Biochemist: A tyrosine on a helix of our target, a Chlorobiales phosphotyrosine protein phosphatase I domain-containing protein, faces a 90-residue minibinder.

The target is: MKRSILFLCTANAIRSQIAHALLESLSADFVVYSAGVTPVRTIDKLTFQTLREIGVDISSHRTSDIEEFRHVTLDILITMSATAYRDCPRWLYENEQLICGHWGFEDISGRGAARFRELRDHIMLHLRAFLAEYRPELSRDELAALVRKFTR

The starting binder is: MKERYEKAIKEAERAIKNPPKNEAEAEEVLDKILHMIFDIAEDAKTPELKVKLMVAAFDLQERAMFRIPETVVEGLRKIIKELRKLSKEN

In silico complex, binder last:
């Protein structure tokens, strides 16, 4: 049975979209979502471009508000910005079954393509390292420890 | 305990006065300061204080993602202000 994971950042235009797309491309073991605590209307053009450069197409993705996920069963929540950690809604952290981690990355909005490629590559390395240790057979406690091990 | 706040602040001030010269040195400074903040947060008396300390640590970490010395130093200036504020409030 696949575990569900949601990547949460501030705007859902860059960081969480990259993590969402890359995890889907790297592993069949997850149902992957992404959202923002204060989402913007559209995904950043450079997010599309830098993912396309490595063969990942997210033309079907949109930005989503975290409140849209109230009725979605989630196994793992990863906050990717200090703002997302601070402003995470109460209904998420009141869920005692939810495994929470923080994998923070720089806000590079307004920066050029080279910065977007660096961010994409750093997220890719982090995800690959996590996946190298992940197994579907991990217990909840083992999975929680693994998610916490990769805190950044 | 206010001693741990002061220790973290002094370590950050030392790094600002004698800044890291490259990415490896910047990483060492950052890791040391982050561990000190996480240590304070683990023993925070209230959940609200723990969240504030964790937010401060995560903000520093994400600002300095690429371990650029100048970015680390700017983040340390901000962390000093926040730690002083939180120390006075507790």
């Amino acid at each position: 049975m696949k575990r569900s994971i949601l990547f949460l950042c501030t705007a859902n235009a860059i960081r969480s979209q990259i993590a969402h797309a890359l995890l889907e491309s790297l592993s069949a073991d997850f149902v992957v979502y992404s959202a923002g605590v204060t989402p913007v209307r559209t995904i950043d053009k450079l997010t599309f471009q830098t993912l396309r450069e490595i063969g990942v197409d997210i033309s079907s993705h949109r930005t989503s508000d975290i409140e849209e996920f109230r009725h979605v069963t989630l196994d793992i929540l990863i906050t990717m910005s200090a703002t997302a950690y601070r402003d995470c809604p109460r209904w998420l952290y009141e869920n005692e079954q939810l495994i929470c981690g923080h994998w923070g990355f720089e806000d590079i909005s307004g920066r050029g393509a080279a910065r977007f490629r660096e961010l994409r590559d750093h997220i890719m390395l982090h995800l690959r390292a996590f996946l190298a240790e992940y197994r579907p057979e991990l217990s909840r406690d083992e999975l929680a420890a693994l998610v916490r091990k990769f805190t950044r | 305990m206010k001693e741990r706040y002061e220790k973290a602040i002094k370590e950050a001030e030392r790094a600002i006065k004698n800044p890291p010269k490259n990415e490896a040195e910047a990483e060492e400074v950052l890791d040391k300061i982050l561990h000190m903040i996480f240590d304070i947060a683990e023993d925070a008396k209230t959940p609200e204080l723990k969240v504030k300390l964790m937010v401060a640590a995560f903000d520093l970490q994400e600002r300095a993602m690429f371990r650029i010395p100048e970015t680390v130093v700017e983040g340390l200036r901000k962390i000093i202000k926040e730690l002083r504020k939180l120390s006075k409030e507790n």

How do they meet?

Structural biologist: The binder's third helix lays Met54, Val55 and Phe58 against that tyrosine, Tyr85. Throughout, mutated residues are the binder's and their partners the target's. Every structure, gain, loss and unchanged result here is computed, not measured.

Biochemist: What about the first round, p.Phe58Tyr with p.Phe66Gln?

Structural biologist: Phe58 touches Ala82, Tyr85 and His102; Phe66 touches Glu106, Glu118 and His122. Predicted binding is stronger, making this the working design, which later rounds build on. Tyr58 keeps those partners, while Gln66 hydrogen-bonds to Asp107's backbone and, through its own backbone, to Arg115. Glutamine may suit these charged surroundings, though neither mutation is isolated.

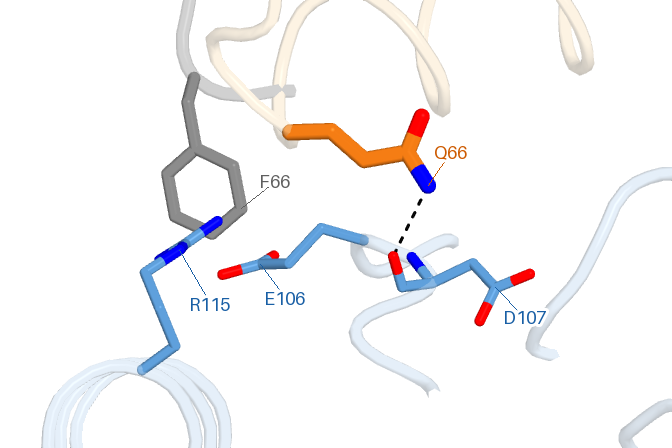
Binder mutation p.Phe66Gln, old side chain gray and new orange, with target Glu106, Asp107 and Arg115 in blue. In every panel, a dashed line is a polar contact in that particular model; the text counts only contacts that most of the models share.

Biochemist: And p.Val55Met with p.Tyr58Val?

Structural biologist: Val55 rests against Tyr85 and Arg86, Tyr58 against Ala82, Tyr85 and His102. Predicted binding is much weaker. The binder shifts, Val58 misses Tyr85, and binder Glu62 loses its salt bridge to target Arg15. The aromatic ring may help seat the helix.

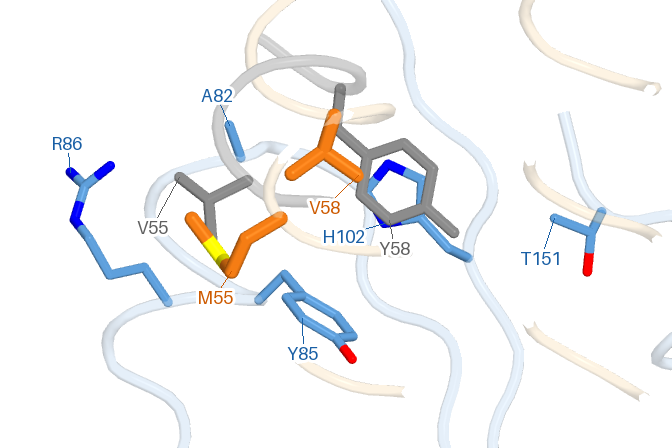
Mutations p.Tyr58Val and p.Val55Met with target Ala82, Tyr85, Arg86 and His102.

Biochemist: What about p.Val51Arg with p.Asp59Arg?

Structural biologist: Val51 grazes Tyr85, and Asp59 grazes Ala82. The pair gives far weaker predicted binding, with no reliable placement to explain why.

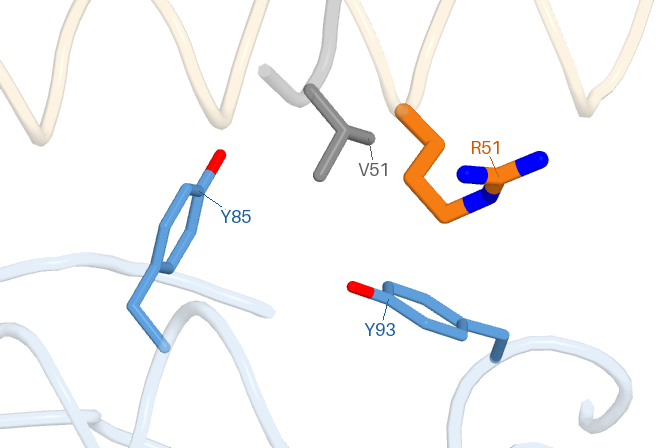
Mutation p.Val51Arg with target Tyr85 and Tyr93.

Biochemist: How does p.Val51Met fare with p.Glu62Ala?

Structural biologist: Val51 is peripheral, whereas Glu62 pairs with Arg15, touches Ser81 and hydrogen-bonds to Ala82's backbone. Binding is predicted to be much weaker. No convincing complex forms, plausibly because alanine cannot replace the carboxylate's bonds.

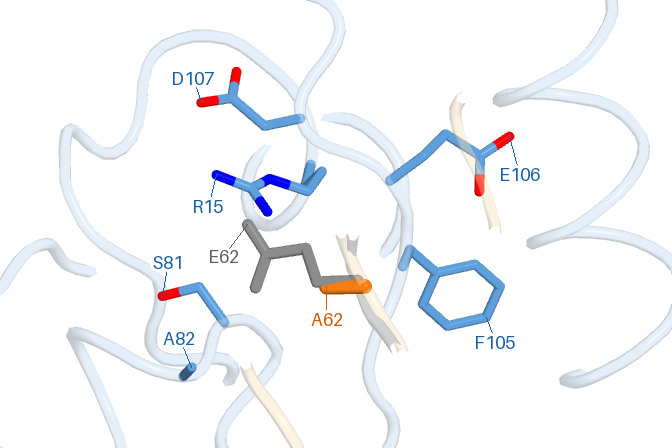
Mutation p.Glu62Ala, overlaid on the earlier pose, with target Arg15, Ser81 and Ala82.

Biochemist: And p.Val55Thr with p.Gln66Asn?

Structural biologist: Val55 contacts Tyr85 and Arg86; Gln66 holds Asp107 and Arg115. Predicted binding is weaker. Thr55 keeps only Arg86, and Asn66 merely brushes Glu106. Added polarity at 55 or shorter reach at 66 could be responsible.

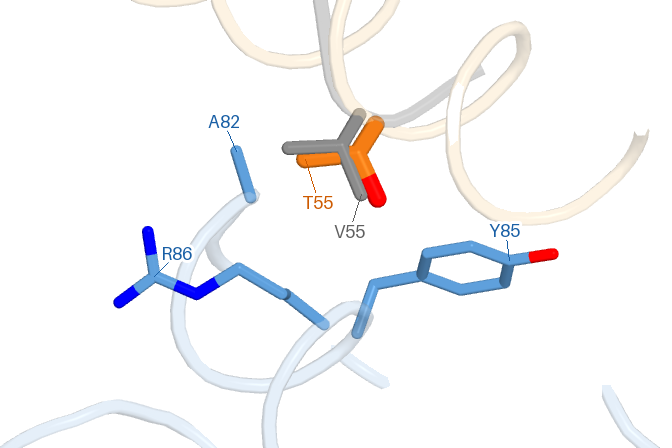
Mutation p.Val55Thr with target Ala82, Tyr85 and Arg86.

Biochemist: What follows from p.Tyr58Trp with p.Ile68Leu?

Structural biologist: Tyr58 sits among Ala82, Tyr85 and His102, while loop residue Ile68 skims Arg111. Much weaker predicted binding follows, without a trustworthy pose. Tryptophan may be too bulky here.

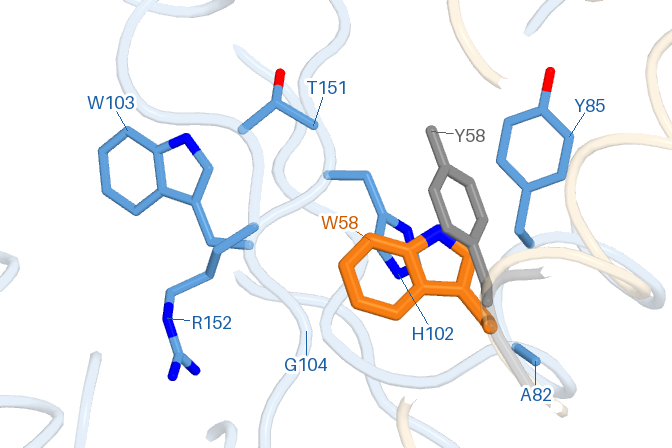
Mutation p.Tyr58Trp with target Ala82, Tyr85 and His102.

Biochemist: And p.Glu62Tyr with p.Gln66Ser?

Structural biologist: Glu62 bonds with Arg15 and Ala82, Gln66 with Asp107 and Arg115. Predicted binding comes out far weaker. The placement is uncertain, perhaps because both polar anchors change together.

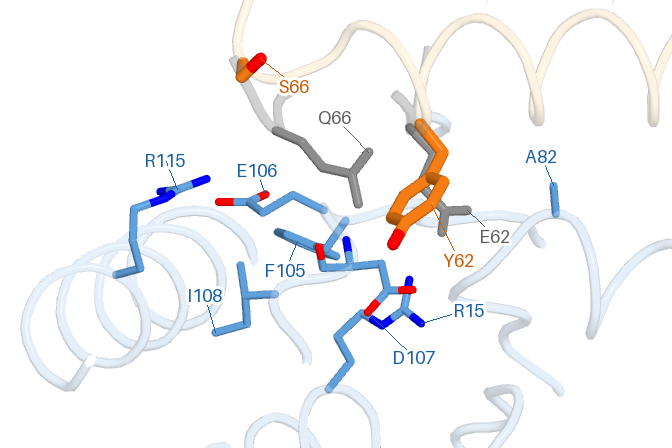
Mutations p.Glu62Tyr and p.Gln66Ser, overlaid on the earlier pose, with target Arg15, Ala82, Asp107 and Arg115.

Biochemist: What about p.Gln66Met with p.Arg67Val?

Structural biologist: Gln66 holds Asp107; loop residue Arg67 forms a salt bridge with Glu118, near the similarly charged Arg115. Predicted binding is much weaker. Met66 lies against Glu106, Glu118 and His122, and Val67 finds no lasting partner. Packing apparently cannot replace those polar interactions.

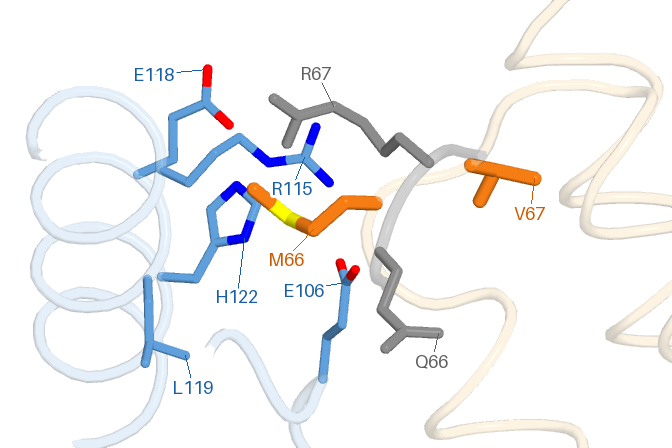
Mutations p.Gln66Met and p.Arg67Val, old binder overlaid on the new pose, with target Glu106, Glu118 and His122.

Biochemist: And p.Val51Met with p.Gln66Leu?

Structural biologist: Val51 skims Tyr85, while Gln66 engages Asp107 and Arg115. This round yields far weaker predicted binding. Met51 settles against Tyr85, but Leu66 hardly reaches Glu106 and Arg115. Losing the amide's hydrogen bond probably outweighs the added packing.

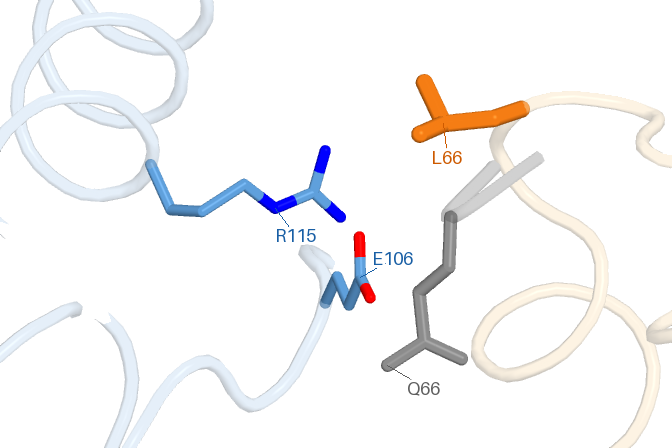
Mutation p.Gln66Leu, old binder overlaid on the new pose, with target Glu106 and Arg115.

Biochemist: How about p.Val51Pro with p.Tyr58Phe?

Structural biologist: Both old residues meet Tyr85, Val51 only lightly. Predicted binding is essentially unchanged, and the working design stays. Pro51 still grazes Tyr85, and Phe58 retains the ring's partners. The hydroxyl looks dispensable, hinting that Gln66 matters more in the first round.

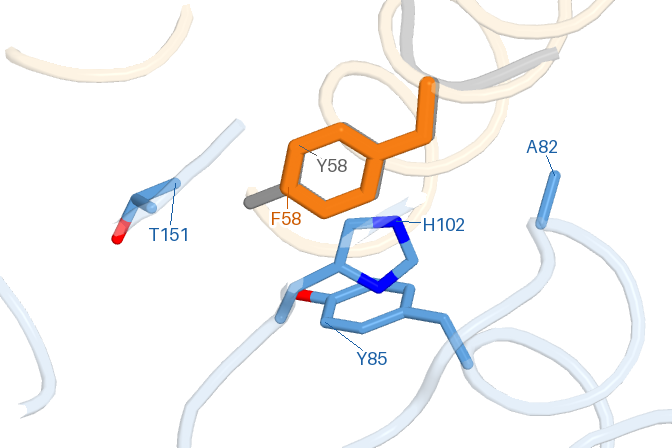
Mutation p.Tyr58Phe with target Ala82, Tyr85 and His102.

Biochemist: And p.Val51Ile with p.Tyr58Pro?

Structural biologist: Again Val51 borders Tyr85, and Tyr58 spans Ala82, Tyr85 and His102. Predicted binding becomes much weaker, with no dependable pose. Proline removes the ring and probably distorts the middle of the helix.

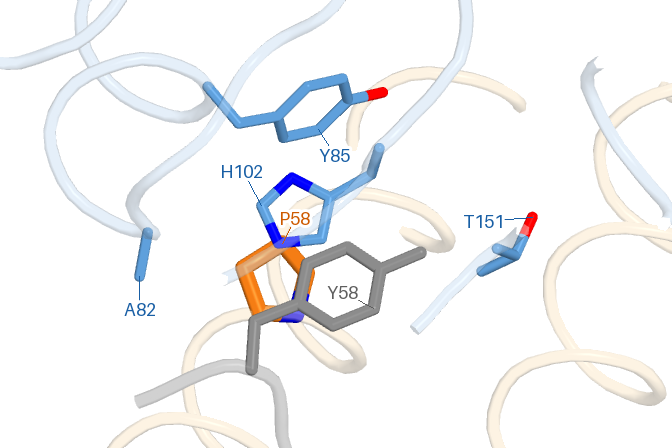
Mutation p.Tyr58Pro with target Ala82, Tyr85 and His102.

Biochemist: What about p.Met54Ala with p.Glu62Arg?

Structural biologist: Met54 leans on Tyr85, and Glu62 pairs with Arg15. Far weaker binding is predicted, and no clear arrangement emerges. Arg62 could repel Arg15, while alanine offers Tyr85 less surface.

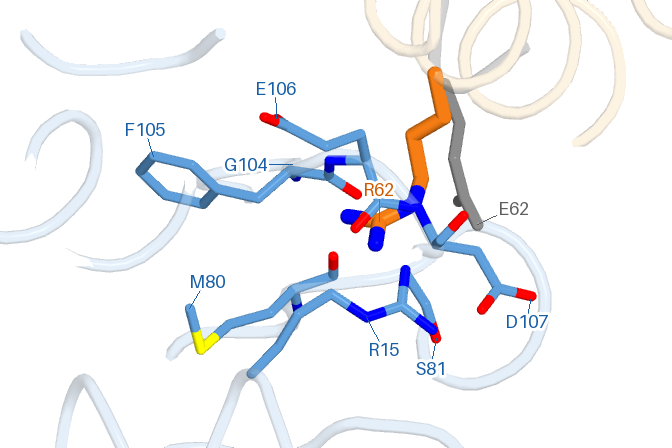
Mutation p.Glu62Arg, overlaid on the earlier pose, with target Arg15, Ser81 and Asp107.

Biochemist: And p.Asp59Glu with p.Gln66Gly?

Structural biologist: Asp59 brushes Ala82; Gln66 bonds with Asp107 and Arg115. The result is weaker predicted binding. Glu59 now rests on Ala82, but Gly66 makes only a backbone hydrogen bond to Glu106. Glycine lacks the side-chain amide and may loosen the helix end.

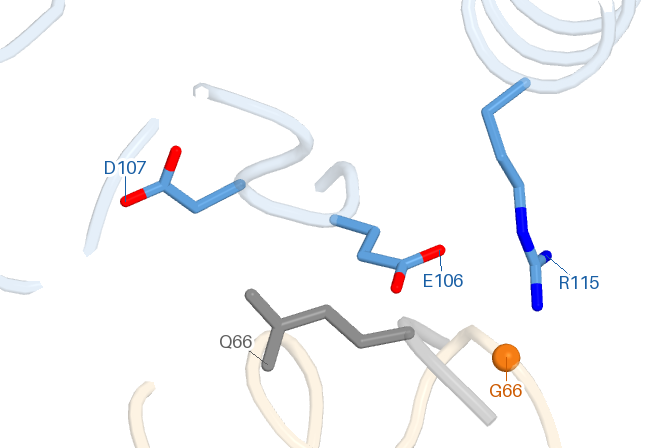
Mutation p.Gln66Gly with target Glu106, Asp107 and Arg115.

Biochemist: How does p.Asp59Asn fare with p.Gln61Arg?

Structural biologist: Asp59 lightly touches Ala82, as Gln61 does Arg152. Predicted binding is much weaker. Asn59 still skims Ala82, but Arg61 presses against Arg152, and binder Gln66 loses its bond to Arg115. Repulsion between Arg61 and Arg152 is a plausible cause.

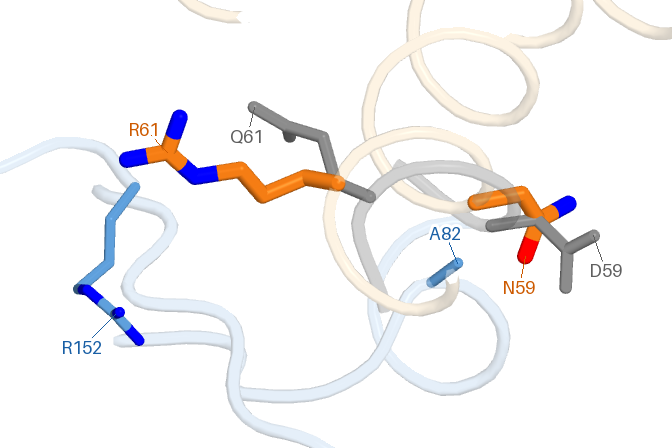
Mutations p.Gln61Arg and p.Asp59Asn with target Ala82 and Arg152.

Biochemist: And p.Glu48Ile with p.Val51Arg?

Structural biologist: Glu48 has no consistent partner, and Val51 grazes Tyr85. Predicted binding is stronger, so both mutations enter the working design. Ile48 also lacks a partner, but Arg51 lies against Tyr85 and Tyr93 and hydrogen-bonds to Tyr85's backbone. Its long, cationic side chain probably suits those rings, though Ile48 could contribute. That casts suspicion on p.Asp59Arg in the third round.

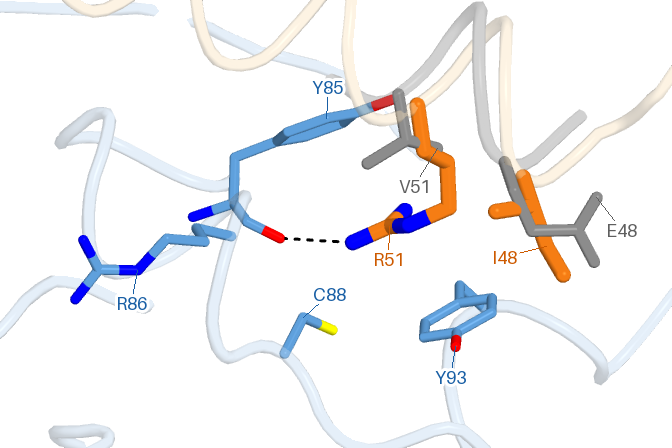
Mutations p.Val51Arg and p.Glu48Ile with target Tyr85 and Tyr93.

Biochemist: What about p.Met65Ala with p.Gln66Phe?

Structural biologist: Met65 covers Gly104, Phe105, Glu106 and Arg152; Gln66 contacts Glu106 and Asp107. Binding is predicted to be far weaker. Ala65 keeps only Glu106, and Phe66 meets Glu106 and Arg115 without bonding to Asp107. Both losses may count.

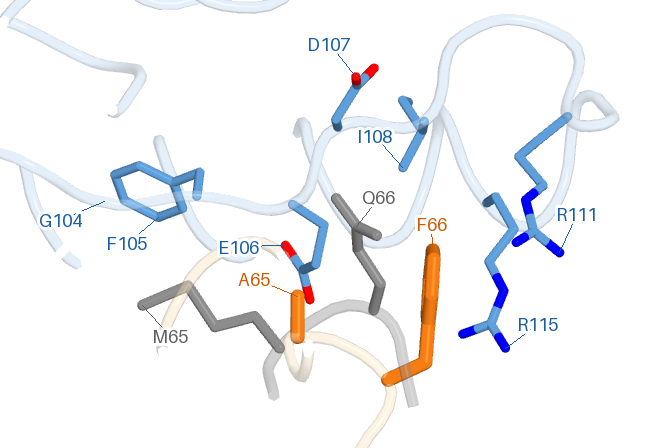
Mutations p.Gln66Phe and p.Met65Ala with target Phe105, Glu106, Asp107 and Arg115.

Biochemist: And p.Phe38Glu with p.Arg51Val?

Structural biologist: Phe38, on the second helix, has no persistent target contact; Arg51 engages Tyr85 and Tyr93. Predicted binding is much weaker, leaving the pose unresolved. Earlier designs tolerate Val51, so the charge at 38 may disturb the binder's own fold.

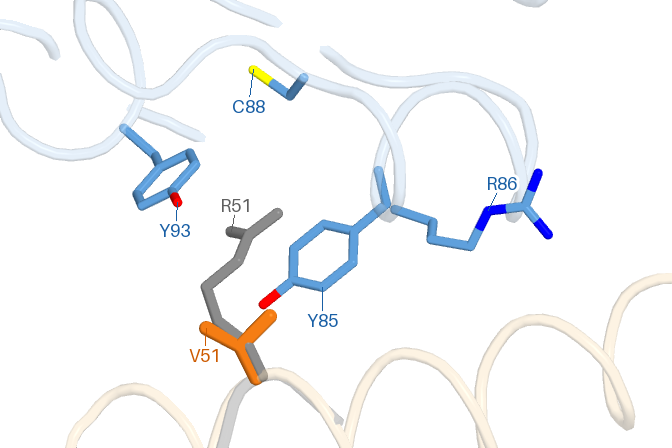
Mutation p.Arg51Val, overlaid on the earlier pose, with target Tyr85 and Tyr93.

Biochemist: How about p.Arg51Ile with p.Met65Leu?

Structural biologist: Arg51 meets those tyrosines, and Met65 lies along Gly104 to Glu106 and Arg152. Predicted binding turns out far weaker, with no credible placement. Isoleucine cannot make arginine's hydrogen bond, and branched leucine may fit less well than flexible methionine.

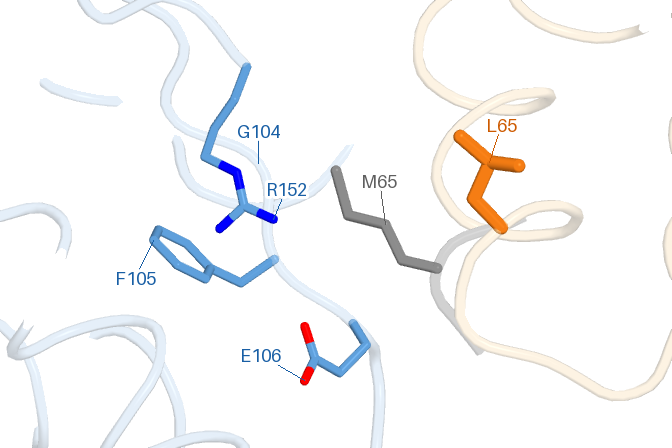
Mutation p.Met65Leu, overlaid on the earlier pose, with target Gly104, Phe105, Glu106 and Arg152.

Biochemist: Which design is best overall?

Structural biologist: The one carrying p.Glu48Ile, p.Val51Arg, p.Phe58Tyr and p.Phe66Gln. Its predicted binding is much stronger than the starting binder's, with a confidently modelled interface.

Its sequence is: MKERYEKAIKEAERAIKNPPKNEAEAEEVLDKILHMIFDIAEDAKTPILKRKLMVAAYDLQERAMQRIPETVVEGLRKIIKELRKLSKEN

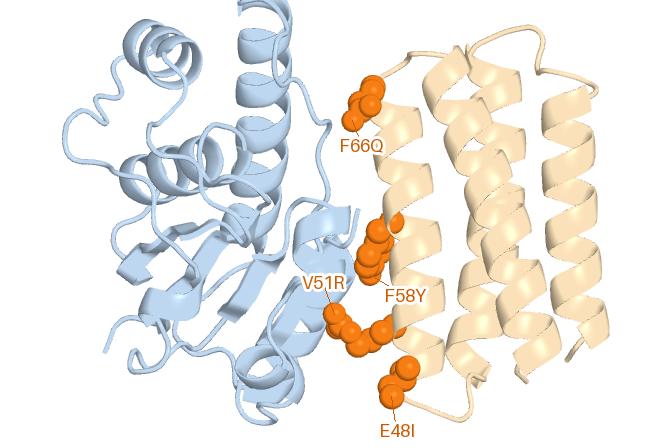
The final complex, target pale blue and binder pale orange, with side chains changed from the start as orange spheres.

Biochemist: So what does this target want?

Structural biologist: The predictions favor a binder helix with arginine at 51 against target Tyr85 and Tyr93, hydrophobic methionine and valine at 54 and 55, and tyrosine or phenylalanine at 58. Further along, they favor glutamate at 62 for target Arg15, methionine at 65 against target Phe105, and glutamine at 66 for the backbone of target Asp107.

Paired mutations leave individual blame uncertain, but the predictions argue against removing or reversing the charge at 62, putting valine, proline or tryptophan at 58, replacing Met65 or Gln66, introducing arginine at 59 or 61, and placing an acid at 38.